# Covering the Arg52–Glu102 face of a DUF1508 domain-containing protein

## The covered surface

The binder covers a patch of the target built from two helical stretches and the loops beside them. The patch mixes positively charged, negatively charged and small side chains, with a flexible start of the chain at one edge. The target is a DUF1508 domain-containing protein from Marichromatium, and the binder is an antibody Fv with a heavy chain (HC) and a light chain (LC).

Target: MPLEPLHYRMIGQDDYAVEIRIDATGDYRIENGDYTSHAPRRGCLDETQRARLQRLTSALGAPDERPAPTDTSGFIVELSIGEGATQRRYRVWEGALAEDPELEALVRALEVL

Starting binder: VH: EVQLVQSGAEVKKPGASVKVSCKASGYTFTSYIMYWVRQAPGQGLEWIGEIRTYNGVTNFNEKFKSRATLTVDTSTSTAYLELSSLRSEDTAVYYCARWPPEYYWGQGTLVTVSS VL: DIQMTQSPSSLSASVGDRVTITCKASQNILVLLAWFQQKPGKAPKGLIRSITTLQSGVPSRFSGSGSGTDFTLTISSLQPEDFATYYCQQSLLIPWTFGQGTKVEIK

Structure prediction before any mutation:
């Protein structure tokens, strides 16, 4: 069961609120922003988590960018899946996330790691 | 327009193999997953397996894993299902389908297995 | 395997009726639920993906709802061309599985 490397960030004003990196072996690290002068939290996906993330990443549509409206505050979701020429990149304002149910489901699954 | 055009109907004897083709057009073939489903006469739908077209990685329903082979030819934008050791229970319409996020289906290929 | 159970197995309704079909998954399938329409002698056609999102070209009288394990397909005003069998499908776990189908007949 191949797992694509995954890089996720929830970005605020000038800093991120959380950053998650998952490599092809299923090892992950999570950094919470603004005051993370200490080591990131680490773990490894179990079989259930790996299978769910594989299907959620496989369900995504074409790479997409949906910026925040001009005077709107909120977080930006950045997501990169895979590496090299087949990498898929997503950058969407949190308010637009509900318009992409597959992406939202993946984001929610990442948030509970 | 996304189109998936499948090869014609086949009649086979038990123990033979069949290879069904699915030619894709109207989209970038290597950006999607092709999967296969069958439907026995008067019955529901049964998922066989899938192939990631850009790297050939497959996943199978365990029921078919020992007898099914999925391949692609990216130069012709064509996916293939081969099913070996055919039995009468394999008589069905075989469909290819493209995902994600939307679902597009081929027209189906009837495979009849009879002695 | 995740079992998908549809209700009813068949129904008859008149043009203009509101029709509801339910689908129950044996475990939480998140949002990975799709609905398909199949007319006799034809391939299935995608109607709805991710519980509520209509596929391109699908009339707005079709809608989906539900969450987790319990899902509903609704046709708000049944039309003659809606005579078909409807299937739900989960795509969370391999193998993907379908409901047994609901045949909708027009009076």

Residues are numbered sequentially along each chain shown, not by an antibody scheme. Structures and effects alike are computed, each effect resting on how a structure prediction model rates the interface; nothing here is measured, and real binding is unknown.

In the starting model, HC Glu50 forms a salt bridge with target Arg55, and HC Arg52 forms one with target Glu4. HC Trp99 and the prolines after it lie along target Ser58, Ala59 and Gly61. On the other side, LC Arg49 pairs with target Glu102, while LC Leu30 and Leu32 cover target Leu56. Each candidate below changes the running best, which at first is this starting binder.

## Both chains around the Arg52–Ala59 helix

The first candidate carries three mutations: isoleucine in place of HC Pro100, methionine in place of LC Thr53 and tyrosine in place of LC Trp96. Pro100 rests against target Ala59, Thr53 only grazes target Pro101, and Trp96 lies against target Arg55. One would expect this variant, compared with the running best, to bind the target much more weakly. The model finds no dependable placement for it, so no new contacts can be read and no single mutation can be blamed. The running best is unchanged.

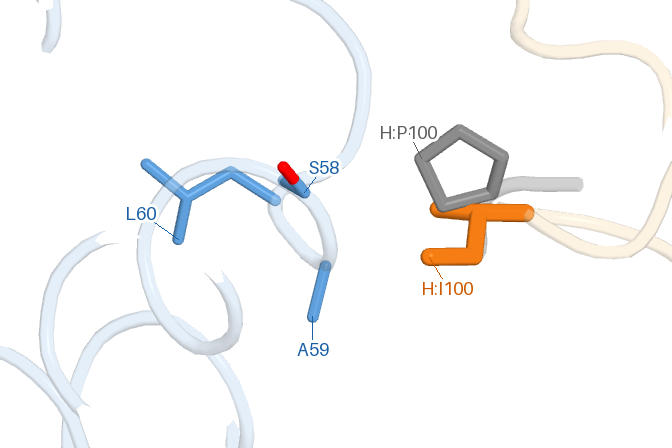
Isoleucine (orange) in place of HC Pro100 (gray), laid onto the earlier pose near target Ser58, Ala59 and Leu60 (blue). These views use one predicted model apiece and draw its polar contacts as dashes; the discussion ignores those that don't recur across predictions.

The next candidate puts tyrosine in place of HC Val57, asparagine in place of LC Ser50 and histidine in place of LC Ser91. Val57 has slight contact with target Pro2, Ser50 touches target Pro101 and hydrogen-bonds to target Glu102, and Ser91 sits at the margin of target Arg55. This trio in the binder, when compared with the running best, produces much looser predicted binding. Again the model settles on no clear pose, and the three effects can't be separated. None is kept.

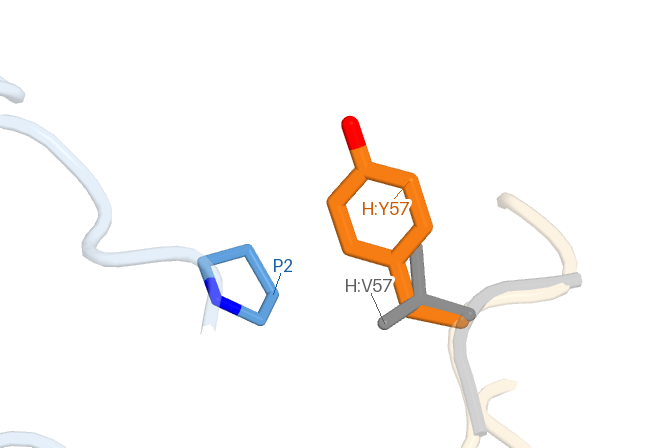
Tyrosine in place of HC Val57, laid onto the earlier pose beside target Pro2.

Glutamine in place of HC Glu50 is a single mutation at the salt bridge with target Arg55. Following this swap, the binder is predicted to bind the target much more weakly, with no reliable pose. Glutamine is close to glutamate in size but carries no charge, so the likely reason is the loss of the pairing with Arg55. Glu50 stays.

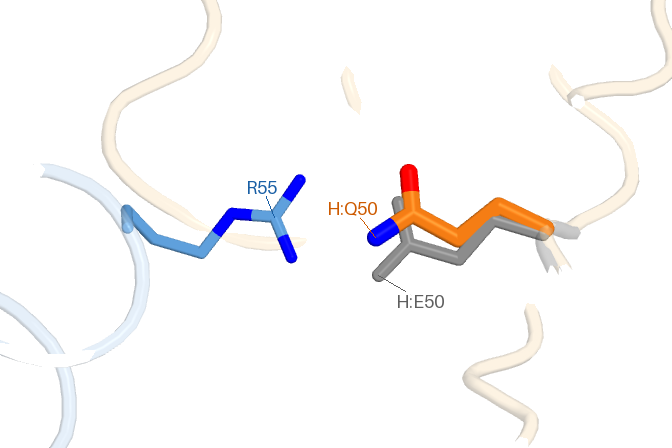
Glutamine in place of HC Glu50, laid onto the earlier pose at target Arg55.

Phenylalanine in place of LC Leu92 changes a residue that lies against target Arg52. As far as binding the target goes, the mutation is predicted to be strongly detrimental, and the complex is left without a trustworthy pose. The ring is bulkier than leucine and may not fit here, though no contacts are available to confirm it. Leu92 stays.

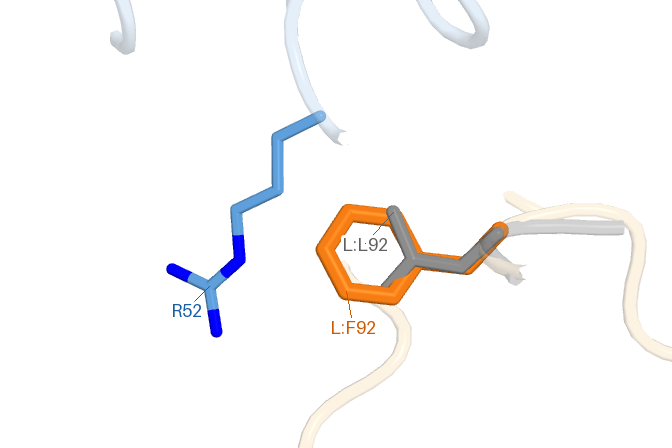
Phenylalanine in place of LC Leu92, laid onto the earlier pose at target Arg52.

Another candidate combines alanine in place of HC Val57, tyrosine in place of HC Trp99 and glycine in place of LC Leu30. Val57 has its slight contact with target Pro2, Trp99 covers target Ser58 and Ala59, and Leu30 covers target Leu56. What the trio does, basically, is reduce predicted binding by a large margin. The pose is uncertain. Two of the mutations shrink or remove hydrophobic surface that was in use, which may contribute, but the shares are unknown. The running best stays.

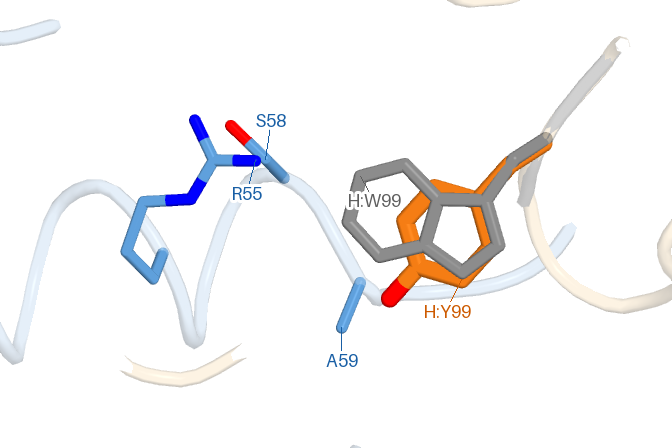
Tyrosine in place of HC Trp99, laid onto the earlier pose near target Arg55, Ser58 and Ala59.

## The HC CDR3 tip and HC CDR1

Leucine in place of HC Pro100 alters the residue resting against target Ala59. The Leu100 variant — drop; it is predicted to bind the target far worse, and the model can't place it with confidence. Leucine is larger and more flexible than proline, so crowding at this spot is a plausible reason. Pro100 stays.

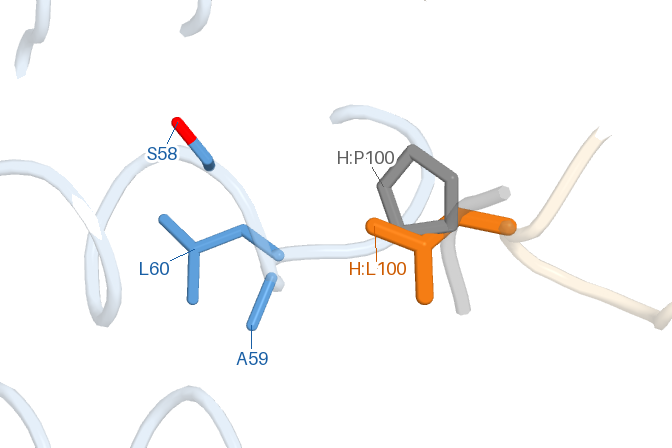
Leucine in place of HC Pro100, laid onto the earlier pose near target Ser58, Ala59 and Leu60.

Lysine in place of HC Pro101 replaces a residue that sits against target Gly61. One would expect the Lys101 variant, compared with the running best, to bind the target more weakly. Here the pose is readable: Lys101 forms a salt bridge with target Glu102, HC Trp99 reaches target Arg55 and LC Val31 reaches target Ala105, while HC Tyr54 lets go of target Thr86. The contacts don't explain the result, since more are gained than lost. Pro101 is retained.

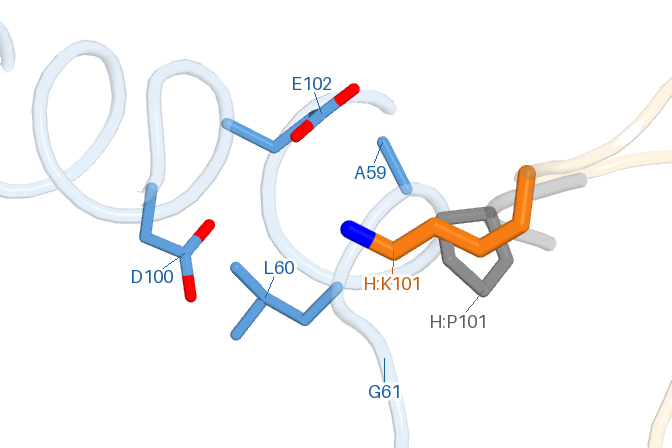
Lysine in place of HC Pro101, near target Ala59, Leu60, Gly61, Asp100 and Glu102.

Phenylalanine in place of HC Pro101 tests the same contact with target Gly61. This mutation in the binder, when compared with the running best, produces much looser predicted binding and no settled pose. A large aromatic ring is probably too bulky for this place. Pro101 is retained.

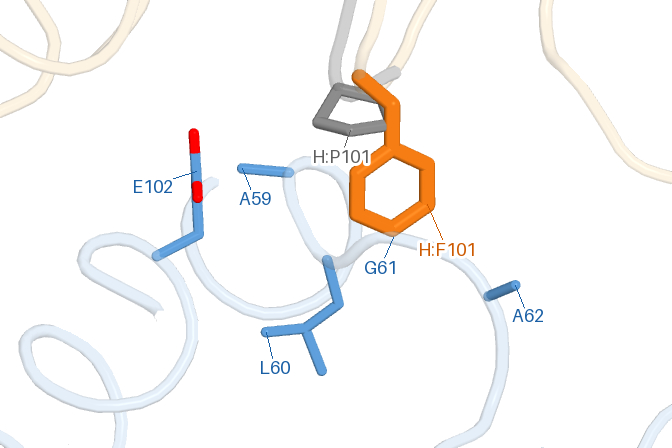
Phenylalanine in place of HC Pro101, laid onto the earlier pose near target Ala59, Leu60, Gly61, Ala62 and Glu102.

Three mutations come together next: histidine in place of HC Ile33, valine in place of HC Trp99 and leucine in place of LC Ser50. Ile33 lightly meets target Ser58, Trp99 covers Ser58 and target Ala59, and Ser50 touches target Pro101 and hydrogen-bonds to target Glu102. Following these changes, the binder is predicted to bind the target much more weakly, without a clear pose. Leucine can't make serine's side-chain hydrogen bonds, and valine offers less surface than tryptophan, but the set can't be untangled. None is adopted.

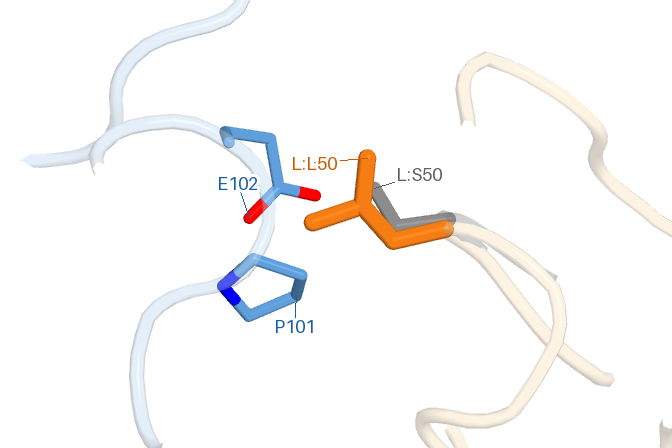
Leucine in place of LC Ser50, laid onto the earlier pose at target Pro101 and Glu102.

Asparagine in place of HC Ile33 is tried alone, at the light contact with target Ser58. As far as binding the target goes, it is predicted to be strongly detrimental, and the pose is lost. So slight a contact doesn't explain so large an effect; swapping a hydrophobic side chain for a polar one may matter beyond it. Ile33 stays.

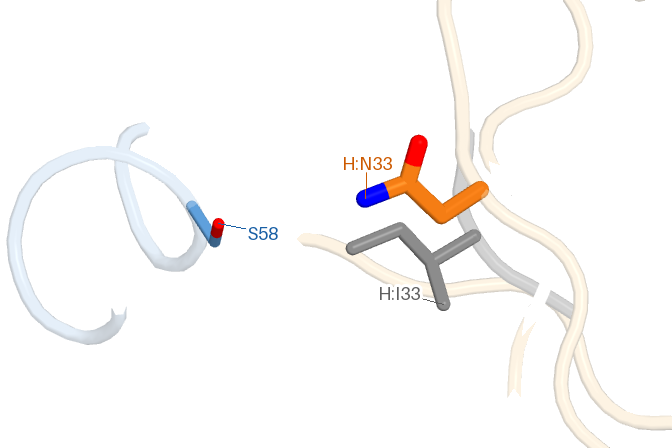
Asparagine in place of HC Ile33, near target Ser58.

## The light-chain side and HC CDR2

Glutamine in place of LC Trp96 removes the indole that lies against target Arg55. What this mutation does, basically, is boost predicted binding. Gln96 hardly meets Arg55, but HC Trp99 now covers that arginine and the backbone of LC Ser91 hydrogen-bonds to it, while LC Leu32 gives up target Leu56. The smaller side chain may leave room for these neighbours. Gln96 is carried forward in the new running best.

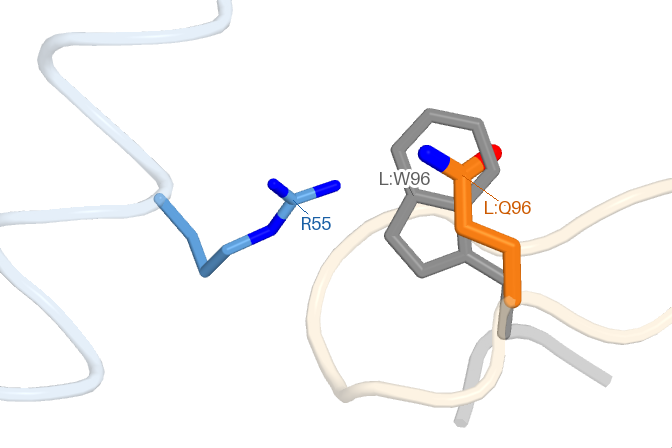
Glutamine in place of LC Trp96, at target Arg55.

Asparagine in place of LC Arg49 changes the partner of target Glu102 in a salt bridge. The Asn49 variant — drop; it is predicted to bind the target worse. Asn49 is left with marginal contact to Glu102, and LC Val31 gains contact with target Pro101. Asparagine is shorter and uncharged, so the lost salt bridge is the likely cause. Arg49 stays.

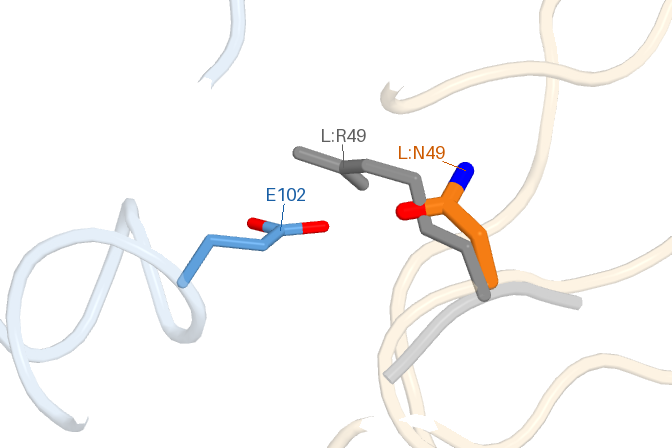
Asparagine in place of LC Arg49, at target Glu102.

Alanine in place of HC Val57 trims a residue that, in the running best, lies against target Met1. One would expect the Ala57 variant, compared with the running best, to bind the target more tightly. Ala57 keeps the Met1 contact. Nearby, HC Thr58 forms a backbone-to-backbone hydrogen bond with Met1, and the side chain of HC Asn59 hydrogen-bonds to Met1's backbone; HC Arg52 also comes near the like-charged target Arg88. The smaller side chain may permit a closer approach. Ala57 joins Gln96 in the running best.

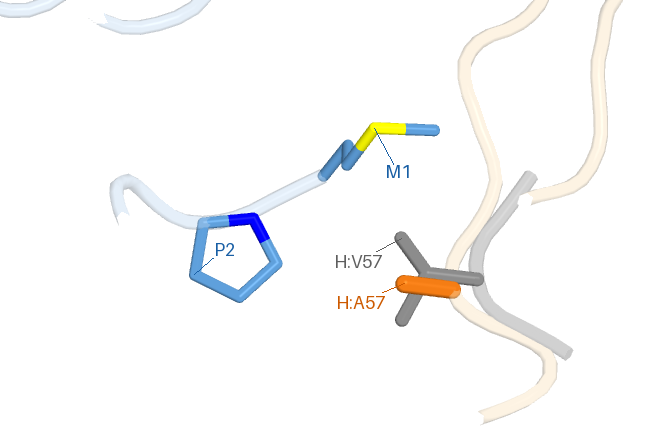
Alanine in place of HC Val57, near target Met1 and Pro2.

The following candidate has threonine in place of HC Ala57, leucine in place of HC Pro100 and tyrosine in place of HC Pro101. These residues touch target Met1, target Ala59 and Leu60, and target Gly61 respectively. The three mutations in the binder, when compared with the running best, produce much looser predicted binding, with no dependable pose. All three side chains are larger than those they replace, so crowding is possible, but the contributions can't be divided. The running best is unchanged.

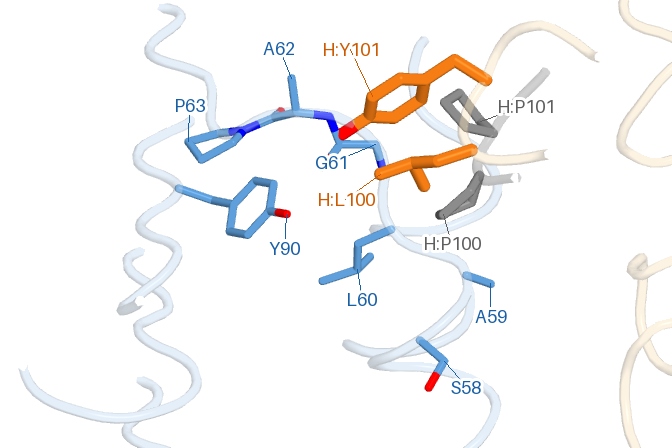
Tyrosine in place of HC Pro101 and leucine in place of HC Pro100, laid onto the earlier pose near target Ser58, Ala59, Leu60, Gly61, Ala62, Pro63 and Tyr90.

Phenylalanine in place of LC Leu30 changes a residue touching target Arg52 and Leu56. Following this mutation, the binder is predicted to bind the target more weakly. Phe30 still meets Arg52 but no longer covers Leu56, and that lost hydrophobic contact probably counts. Leu30 stays.

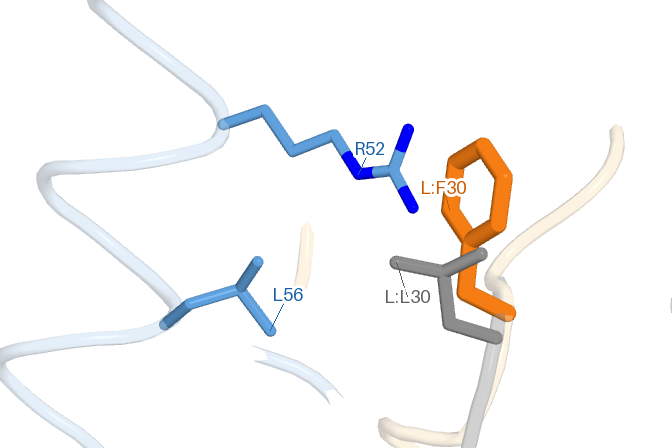
Phenylalanine in place of LC Leu30, near target Arg52 and Leu56.

Next come tyrosine in place of HC Arg52, methionine in place of HC Thr58 and glutamine in place of HC Asn59. Arg52 touches target Met1 and lies near target Arg88; Thr58 and Asn59 hold Met1 through the hydrogen bonds described above. As far as binding the target goes, the trio is predicted to be detrimental. Tyr52 touches Met1 and hydrogen-bonds to target Ser58, Met58 has no lasting contact, and Gln59 touches Met1 without the hydrogen bond. LC Ile94 also loses target Arg55. Fewer hydrogen bonds to Met1 may explain part of this, but no one mutation can be singled out. All three are dropped.

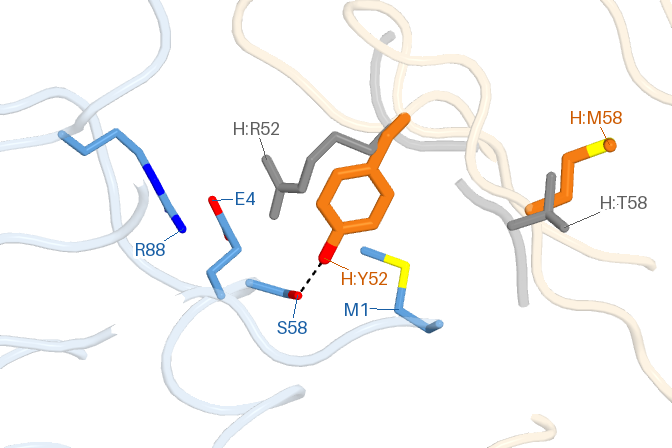
Tyrosine in place of HC Arg52 and methionine in place of HC Thr58, near target Met1, Glu4, Ser58 and Arg88.

## The HC CDR3 tip with LC CDR3

This candidate places glutamate at HC Pro101, leucine at LC Ile94 and valine at LC Gln96. Pro101 sits against target Gly61, Ile94 covers target Arg55, and Gln96 is at the edge of that arginine. What the three do together, basically, is boost predicted binding. Glu101 keeps Gly61 and its side chain hydrogen-bonds to the backbone of target Ala62, which proline's side chain can't do. Leu94 and Val96 meet Arg55 much as before. Elsewhere, HC Ile33 reaches target Met1, HC Tyr35 hydrogen-bonds to Arg55 and HC Arg52 lies against target Glu4, though HC Pro100 loses target Leu60. Credit belongs to the set, and all three mutations are carried forward.

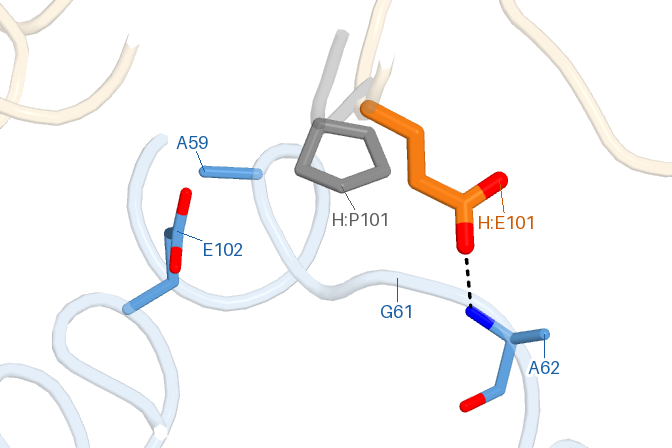
Glutamate in place of HC Pro101, near target Ala59, Gly61, Ala62 and Glu102.

This last running best is the overall best, and is predicted to bind much more strongly than the starting binder. It carries HC Ala57 and Glu101, and LC Leu94 and Val96.

Final binder: VH: EVQLVQSGAEVKKPGASVKVSCKASGYTFTSYIMYWVRQAPGQGLEWIGEIRTYNGATNFNEKFKSRATLTVDTSTSTAYLELSSLRSEDTAVYYCARWPEEYYWGQGTLVTVSS VL: DIQMTQSPSSLSASVGDRVTITCKASQNILVLLAWFQQKPGKAPKGLIRSITTLQSGVPSRFSGSGSGTDFTLTISSLQPEDFATYYCQQSLLLPVTFGQGTKVEIK

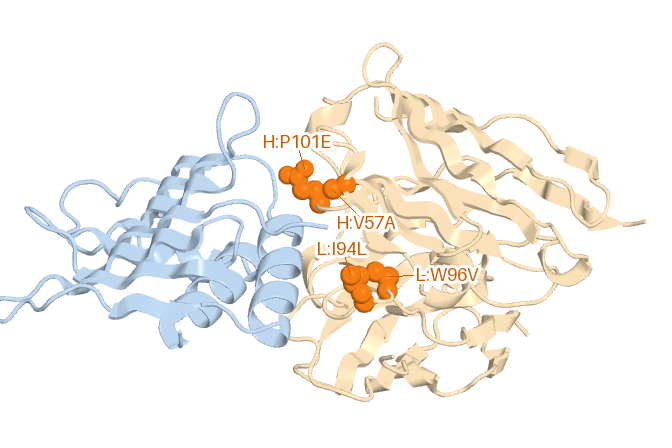
The whole final complex, target in pale blue and binder in pale orange, with side chains that differ from the start as orange spheres.

## What this target wants from a binder

The predictions favor charge pairing at two places: an acid at HC 50 for target Arg55, and a long basic side chain at LC 49 for target Glu102. Uncharged replacements tried alone weaken both. HC Arg52, which pairs with target Glu4, looks worth keeping, though it was only changed alongside others.

At the target's first residue, the predictions favor a small HC 57, with HC Thr58 and Asn59 left to hydrogen-bond. Alanine helps alone on the running best with Gln96, but an earlier group containing it fares badly.

Along target Ser58 to Ala62, they favor proline at HC 100 and a hydrophobic HC 33. HC Trp99 is best kept, though its replacements came only in groups. HC 101 accepts glutamate, at least with its two companions, while lysine and phenylalanine each weaken binding alone.

On the light chain, they favor leucine rather than phenylalanine at both 30 and 92, and a side chain smaller than tryptophan at 96. Glutamine there helps alone; valine helps as part of a set. LC Ser50 is best left alone, with the caution that it was never tested singly.

Things to avoid are extra bulk in tight spots and the loss of a charge that has a partner. A new salt bridge is no guarantee either, as lysine at HC 101 shows.